Target, the fosfomycin resistance protein FosX from Listeria innocua serovar 6a: MISGLSHITLIVKDLNKTTTFLEEIFDAEEIYSSGDDTFSLSKEKFFLIAGLWICIMEGESLQERTYNHIAFQIQAEEMDEYIERIKSLGMEIKPERSRVKGEGRSVYFYDYDNHLFELHAGTLEERLKRYHK

Starting binder, a nanobody (VHH): QLQLVESGGGLVQPGGSLRLSCEASGFSVSTSGMGWYRQAPGKQRELVAFISRGGYLIYADSVKGRFTISRDNAKNTVYLQMNSLRPEDTAIYYCATRQRVSPDSIEKGWYWGKGTPVTVSS

Modelled complex:
Amino acid sequence: MISGLSHITLIVKDLNKTTTFLEEIFDAEEIYSSGDDTFSLSKEKFFLIAGLWICIMEGESLQERTYNHIAFQIQAEEMDEYIERIKSLGMEIKPERSRVKGEGRSVYFYDYDNHLFELHAGTLEERLKRYHK
Amino acid sequence: QLQLVESGGGLVQPGGSLRLSCEASGFSVSTSGMGWYRQAPGKQRELVAFISRGGYLIYADSVKGRFTISRDNAKNTVYLQMNSLRPEDTAIYYCATRQRVSPDSIEKGWYWGKGTPVTVSS
């Protein structure tokens, strides 16, 4: 039986650049680094974001941007703070699409390797309640 | 008590140089990311340069090759060396960091210095 999500792995060109991105925007906690003293197939680092294990491994960036993304849930009151964090690293936020009332607000942004992230202020229950009513 | 104090601003001619200092107290500059930001009259505050906790450097495109951010852990100070200054660099310059809002919180808040004005004018 699947008991939950274990981790997500992202391939990134520059581990230190992505570490800055994860730490400054998501308050990620680095819990492991292979550094130069390991014999792994690729250099890697492990982080916790709200208890979720995120692995980054050194490799090539995605060749193109798509809508495939990882969404983290935040409270609506926190949205402007997170927008400030993203801008504080000189990064662009994608233009928001129109949303039906009750969907909750989101911001979307790419990392340095064409991975799309979302911060979403809403819940699945709230979204389904509105769609069925 | 967390404080950030900027210094080194002033009036300078185009092509000149300034070195800004941001002295931190109440925390170690080695333990957090530190940024320099600037705000010109009527404009939004913008990133100039950032140094991560691990020493990774980020620069705004407008200052690449002219400005250098650095950190001196022994003096608990972050610097911005500004060379080849232009009139469009005229602004109030601020240093800033994010730190825990309390010992019991995982939430961080922004801490800003008062700013140091830089005027580039012939």

The site centred on two helical stretches of the target, N16 to E24 and E81 to L89, with adjoining loops and strands. It was rich in acidic side chains. From the binder's CDR2, F50 lay against target T20, E24 and L89, and R53 paired with target E23. From CDR3, R98 formed salt bridges with target D27 and E81, while W110 covered target E84, R85 and S88.

Residues are numbered sequentially along each chain, not by an antibody scheme. Nothing was measured in the lab: the structures were computed, and each effect was judged from the predicted interface.

## Design 1: G33A and G54K

Combining G33A in CDR1 with G54K in CDR2 improved predicted binding over the start, and this design became the reference. Glycine 54 had made no steady contact, whereas lysine formed salt bridges with target E23 and E30. Position 33 only grazed target E24 before and after, and binder Y56 gained contact with target D14. A positive side chain reaching acidic ones is the likelier explanation, although the mutations were not separated.

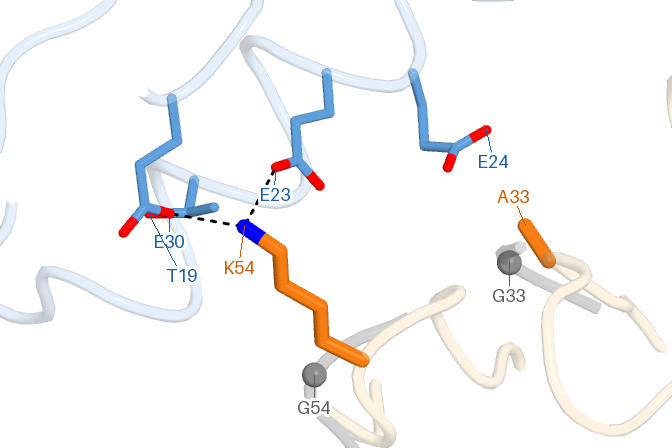
G54K and G33A with target T19, E23, E24 and E30, showing old side chains in gray, new ones in orange and target residues in blue. In every panel, a dashed line is a polar contact in that particular model; the text counts only contacts that most of the models share.

## Design 2: R53N and K54H

With R53N and K54H in CDR2, predicted binding was essentially unchanged, and the reference stayed. Binder R53 had paired with target E23 and E24, but asparagine only brushed E23. Histidine replaced the lysine's salt bridges with a hydrogen bond to target E23. Full positive charges therefore seemed dispensable here, perhaps because a polar contact remained.

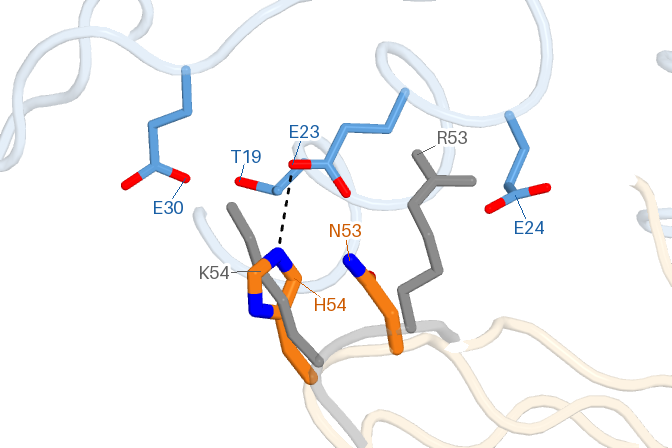
K54H and R53N with target T19, E23, E24 and E30.

## Design 3: R53S

R53S alone left the modelled interaction about as strong and was not kept. Serine lost the salt bridges to target E23 and E24 and made no lasting contact of its own. Nearby, binder Y56 traded target D14 and K17 for a hydrogen bond to N16, and binder I58 settled against target K17 and T20. Either the arginine contributed little or its neighbours compensated.

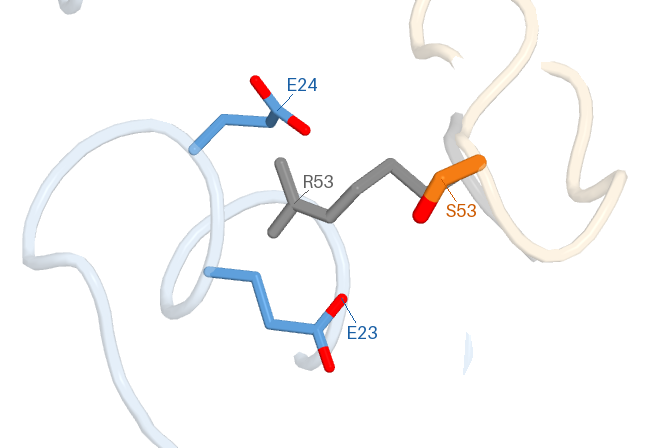
R53S with target E23 and E24.

## Design 4: I58Y

The CDR2 mutation I58Y probably reduced predicted binding, so isoleucine stayed. It had lightly touched target T20 and Y112, whereas tyrosine rested on target L48, with the nanobody bound in a different pose. The larger ring may not have fitted the original arrangement, but the shift makes a local explanation uncertain.

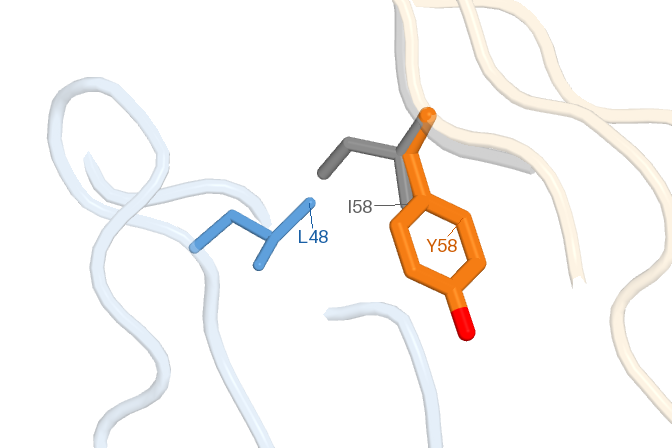
I58Y with target L48, the old binder laid onto the new pose.

## Design 5: R98K

Predicted binding held level with R98K in CDR3, which was not adopted. Arginine had hydrogen-bonded to the backbone of target E24, paired with D27 and lain against R85 despite their like charges. Lysine paired with target E81 instead, still near R85. With acidic partners on both sides, one salt bridge could apparently stand in for another.

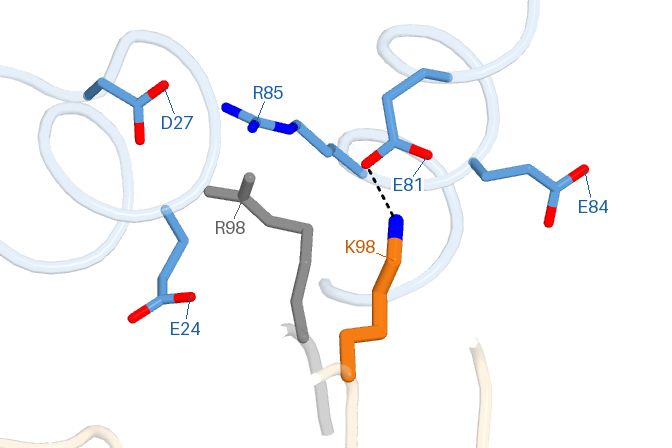
R98K with target E24, D27, E81, E84 and R85.

## Design 6: Y56D

Y56D in CDR2 made no appreciable difference to predicted binding, and the reference stood. Tyrosine had hydrogen-bonded to target D14 and lain across D14, N16 and K17, of which aspartate kept only N16. Binder I58 gained packing against target K17 and T20, and binder K108 paired with target D27. The ring's contacts appeared replaceable.

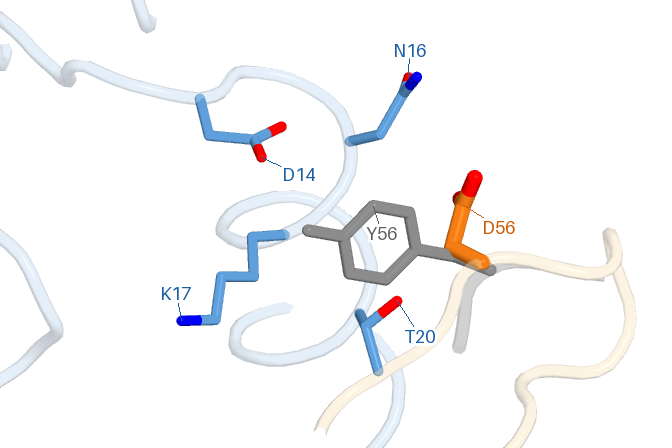
Y56D with target D14, N16, K17 and T20.

## Design 7: F50K and Y56A

When F50K and Y56A were made together in CDR2, the modelled interaction got far weaker, and both were dropped. The nanobody could no longer be placed reliably, so no new contacts could be read. Because position 56 had already tolerated losing its ring, F50K is the stronger suspect. It put a charge where phenylalanine had spanned target T20, E24 and L89, and burying a charge is generally costly.

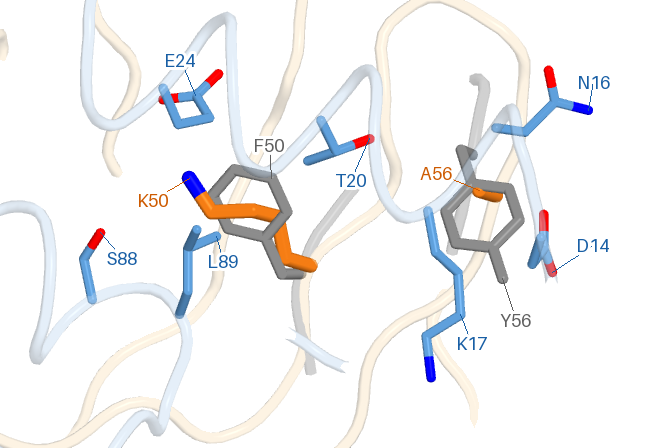
F50K and Y56A with target D14, N16, K17, T20, E24, S88 and L89.

## Design 8: W110E

W110E in CDR3 probably weakened the modelled interaction and was set aside. Tryptophan had hydrogen-bonded to target E81 while covering E84, R85 and S88. Glutamate made a hydrogen bond to target S88 but brought negative charge close to E84. Both lost packing and repulsion could have contributed.

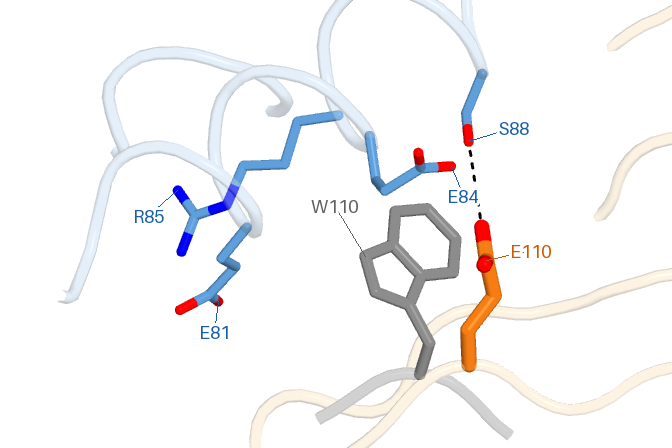
W110E with target E81, E84, R85 and S88.

## Design 9: Y56Q and R98Y

Pairing Y56Q with R98Y reduced predicted binding, and neither was carried forward. Glutamine 56 touched only target N16, much as the tolerated aspartate had. Tyrosine 98 packed against and hydrogen-bonded to target E81 and R85 but gave up E24 and D27, while binder W110 lost its hydrogen bond to target E81. A rigid ring at 98 may have disturbed that neighbour, though it was not tested alone.

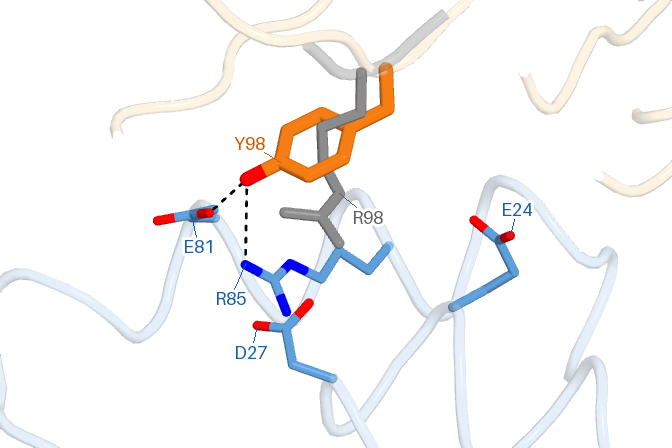
R98Y with target E24, D27, E81 and R85.

## Design 10: R98L

After R98L, predicted binding was about the same, and arginine was retained. Leucine still lay against target R85 but lost the polar links to E24 and D27. Charge at binder position 98 thus seemed optional, possibly because leucine preserved the packing while removing repulsion from target R85.

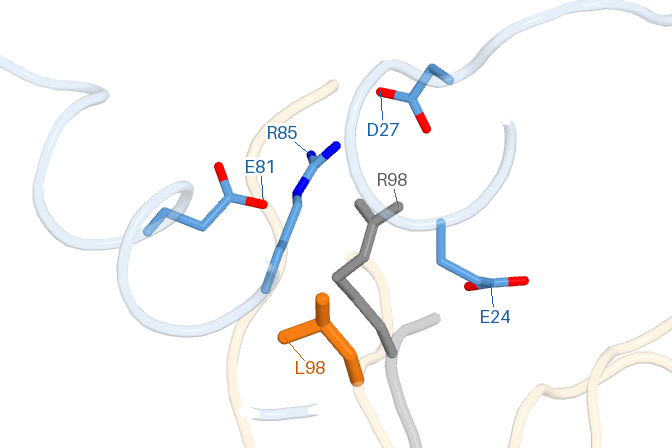
R98L with target E24, D27, E81 and R85.

## Design 11: P103D

P103D in CDR3 made the modelled interaction stronger and joined G33A and G54K in the reference. Neither proline nor aspartate made steady contact with the target, so direct contacts do not explain the gain. Elsewhere, binder R100 gained a salt bridge to target D27, and binder I58 met target T20. Replacing proline may have let the loop adopt a more suitable shape.

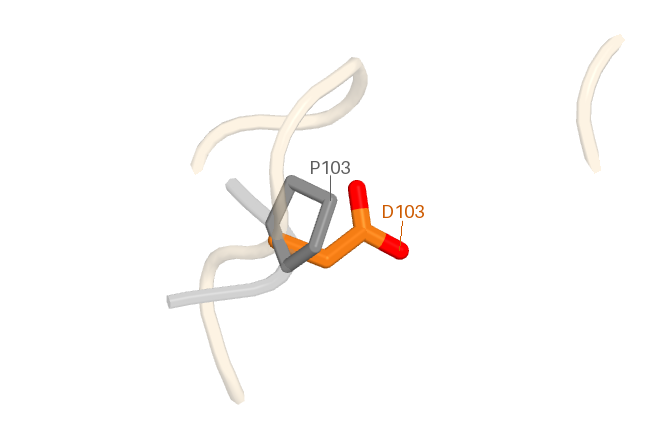
P103D, with no target residue close enough to be drawn.

## Design 12: A33K and W110K

With A33K and W110K, predicted binding was greatly reduced, leaving the reference in place. No dependable bound arrangement emerged. Lysine 110 removed the broad ring and may have placed positive charge beside target R85, while lysine 33 may have crowded a spot where alanine just reached target E24. Their shares of the loss could not be separated.

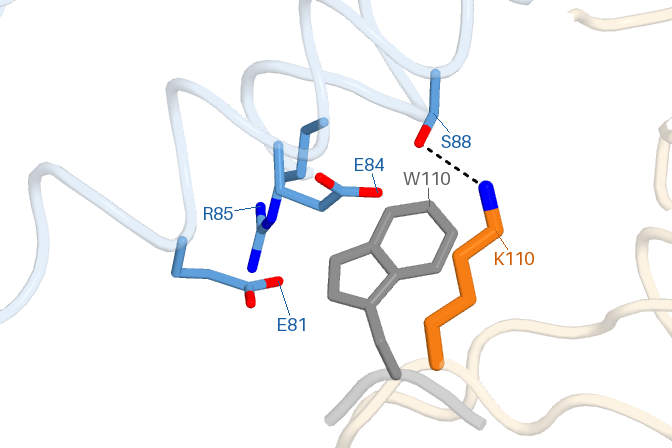
W110K with target E81, E84, R85 and S88.

## Design 13: S52H

S52H in CDR2 slightly improved predicted binding and was taken into the reference. Serine had only skimmed target T20, whereas histidine packed against it and hydrogen-bonded to target E23. Binder Y56 also gained a hydrogen bond to target K45. The polar ring seemed to fill the space better, although binder K54 lost its salt bridge to target E23, which may have limited the gain.

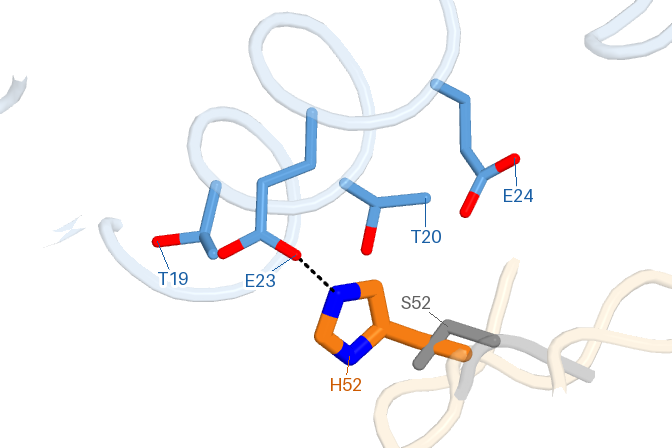
S52H with target T19, T20, E23 and E24.

## Design 14: S28T and K54G

S28T in CDR1, together with the reversion K54G, made the modelled interaction far weaker, and neither was kept. Position 28 had no steady target contact in either form. Glycine 54 lost the salt bridge to target E30, and binder R98 lost its links to target E24 and D27. Read alongside design 1, this points to position 54 without isolating it. Glycine may both remove a contact and loosen CDR2.

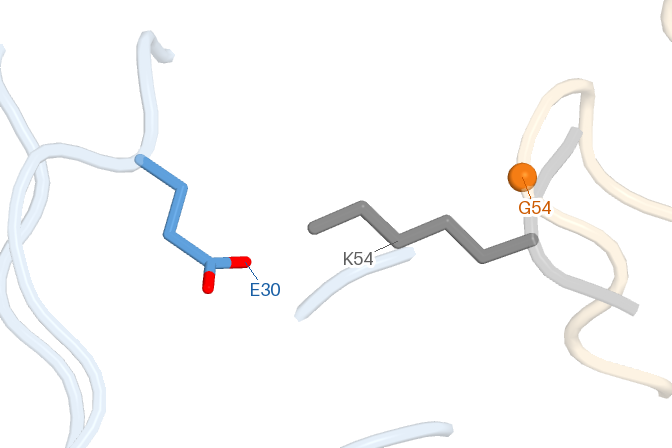
K54G with target E30.

## Design 15: R98T

R98T reduced predicted binding, so the reference held. Threonine scarcely reached target E81 and lost the arginine's contacts with target E24, D27 and R85. Since lysine and leucine had been tolerated, albeit in an earlier reference, insufficient reach is a more plausible cause than lost charge.

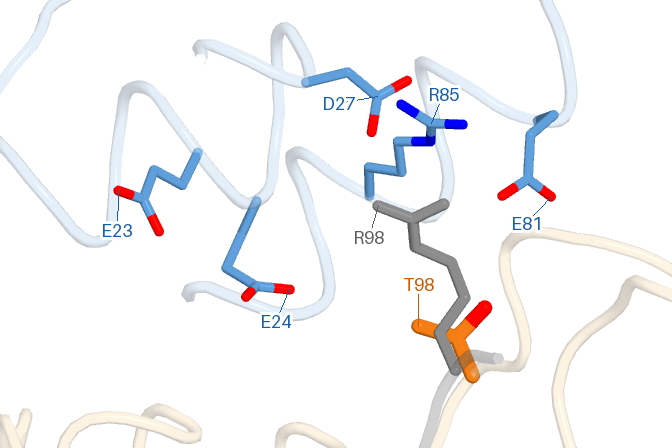
R98T with target E23, E24, D27, E81 and R85.

## Design 16: F50N and W110S

With F50N and W110S, the modelled interaction got weaker, and the pair was discarded. Asparagine 50 kept only glancing contact with target T20 and L89, and serine 110 no longer engaged the target. Binder A33 and L47 gained packing on target E24 and S88, respectively, but this apparently could not make up for the missing aromatic surfaces.

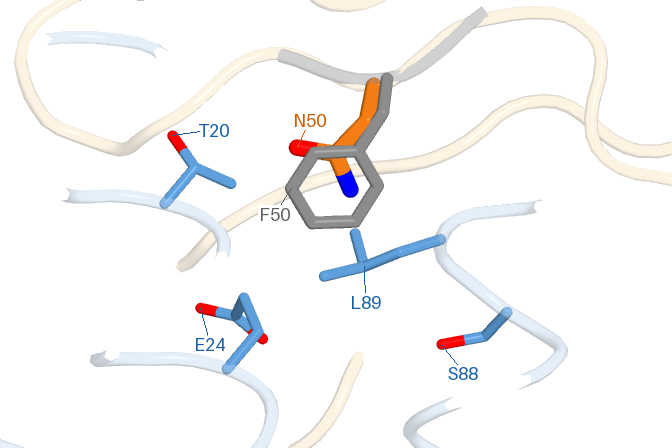
F50N with target T20, E24, S88 and L89.

## The final design and what the target favors

The best design overall was design 13, carrying G33A, S52H, G54K and P103D: QLQLVESGGGLVQPGGSLRLSCEASGFSVSTSAMGWYRQAPGKQRELVAFIHRKGYLIYADSVKGRFTISRDNAKNTVYLQMNSLRPEDTAIYYCATRQRVSDDSIEKGWYWGKGTPVTVSS

Its predicted binding was far stronger than that of the start, and its interface was modelled with confidence.

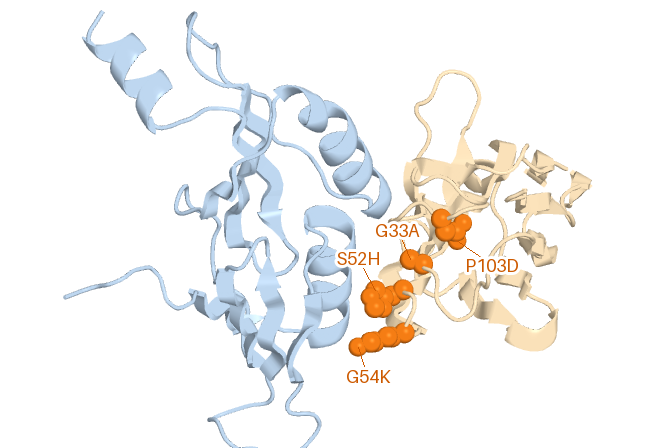
The whole final complex, with the target in pale blue, the binder in pale orange and side chains that differ from the start as orange spheres.

The predictions favored aromatic side chains at binder positions 50 and 110, with F50 spanning target T20, E24 and L89 and W110 lying along target E81 to S88. Every design with charged or small polar replacements there ranked lower, although F50 was never changed alone and the W110E result was uncertain. Framework Y37 and L47 added contacts with target S88 to G90 but were not varied.

Facing target E23 and E30, the predictions favored polar side chains with some reach: lysine at binder position 54, where histidine was also tolerated, and, by a small margin, histidine at 52. Binder position 98 accepted arginine, lysine or leucine, suggesting a need for an extended, nonaromatic side chain. Aspartate was preferred to proline at 103, perhaps by helping binder R100 reach target D27. Binder positions 53 and 56 were permissive despite their visible contacts.

The predictions argued against giving up the rings at binder positions 50 and 110 and against threonine at 98. With less certainty, they also argued against glycine at 54 and tyrosine at 58 or 98.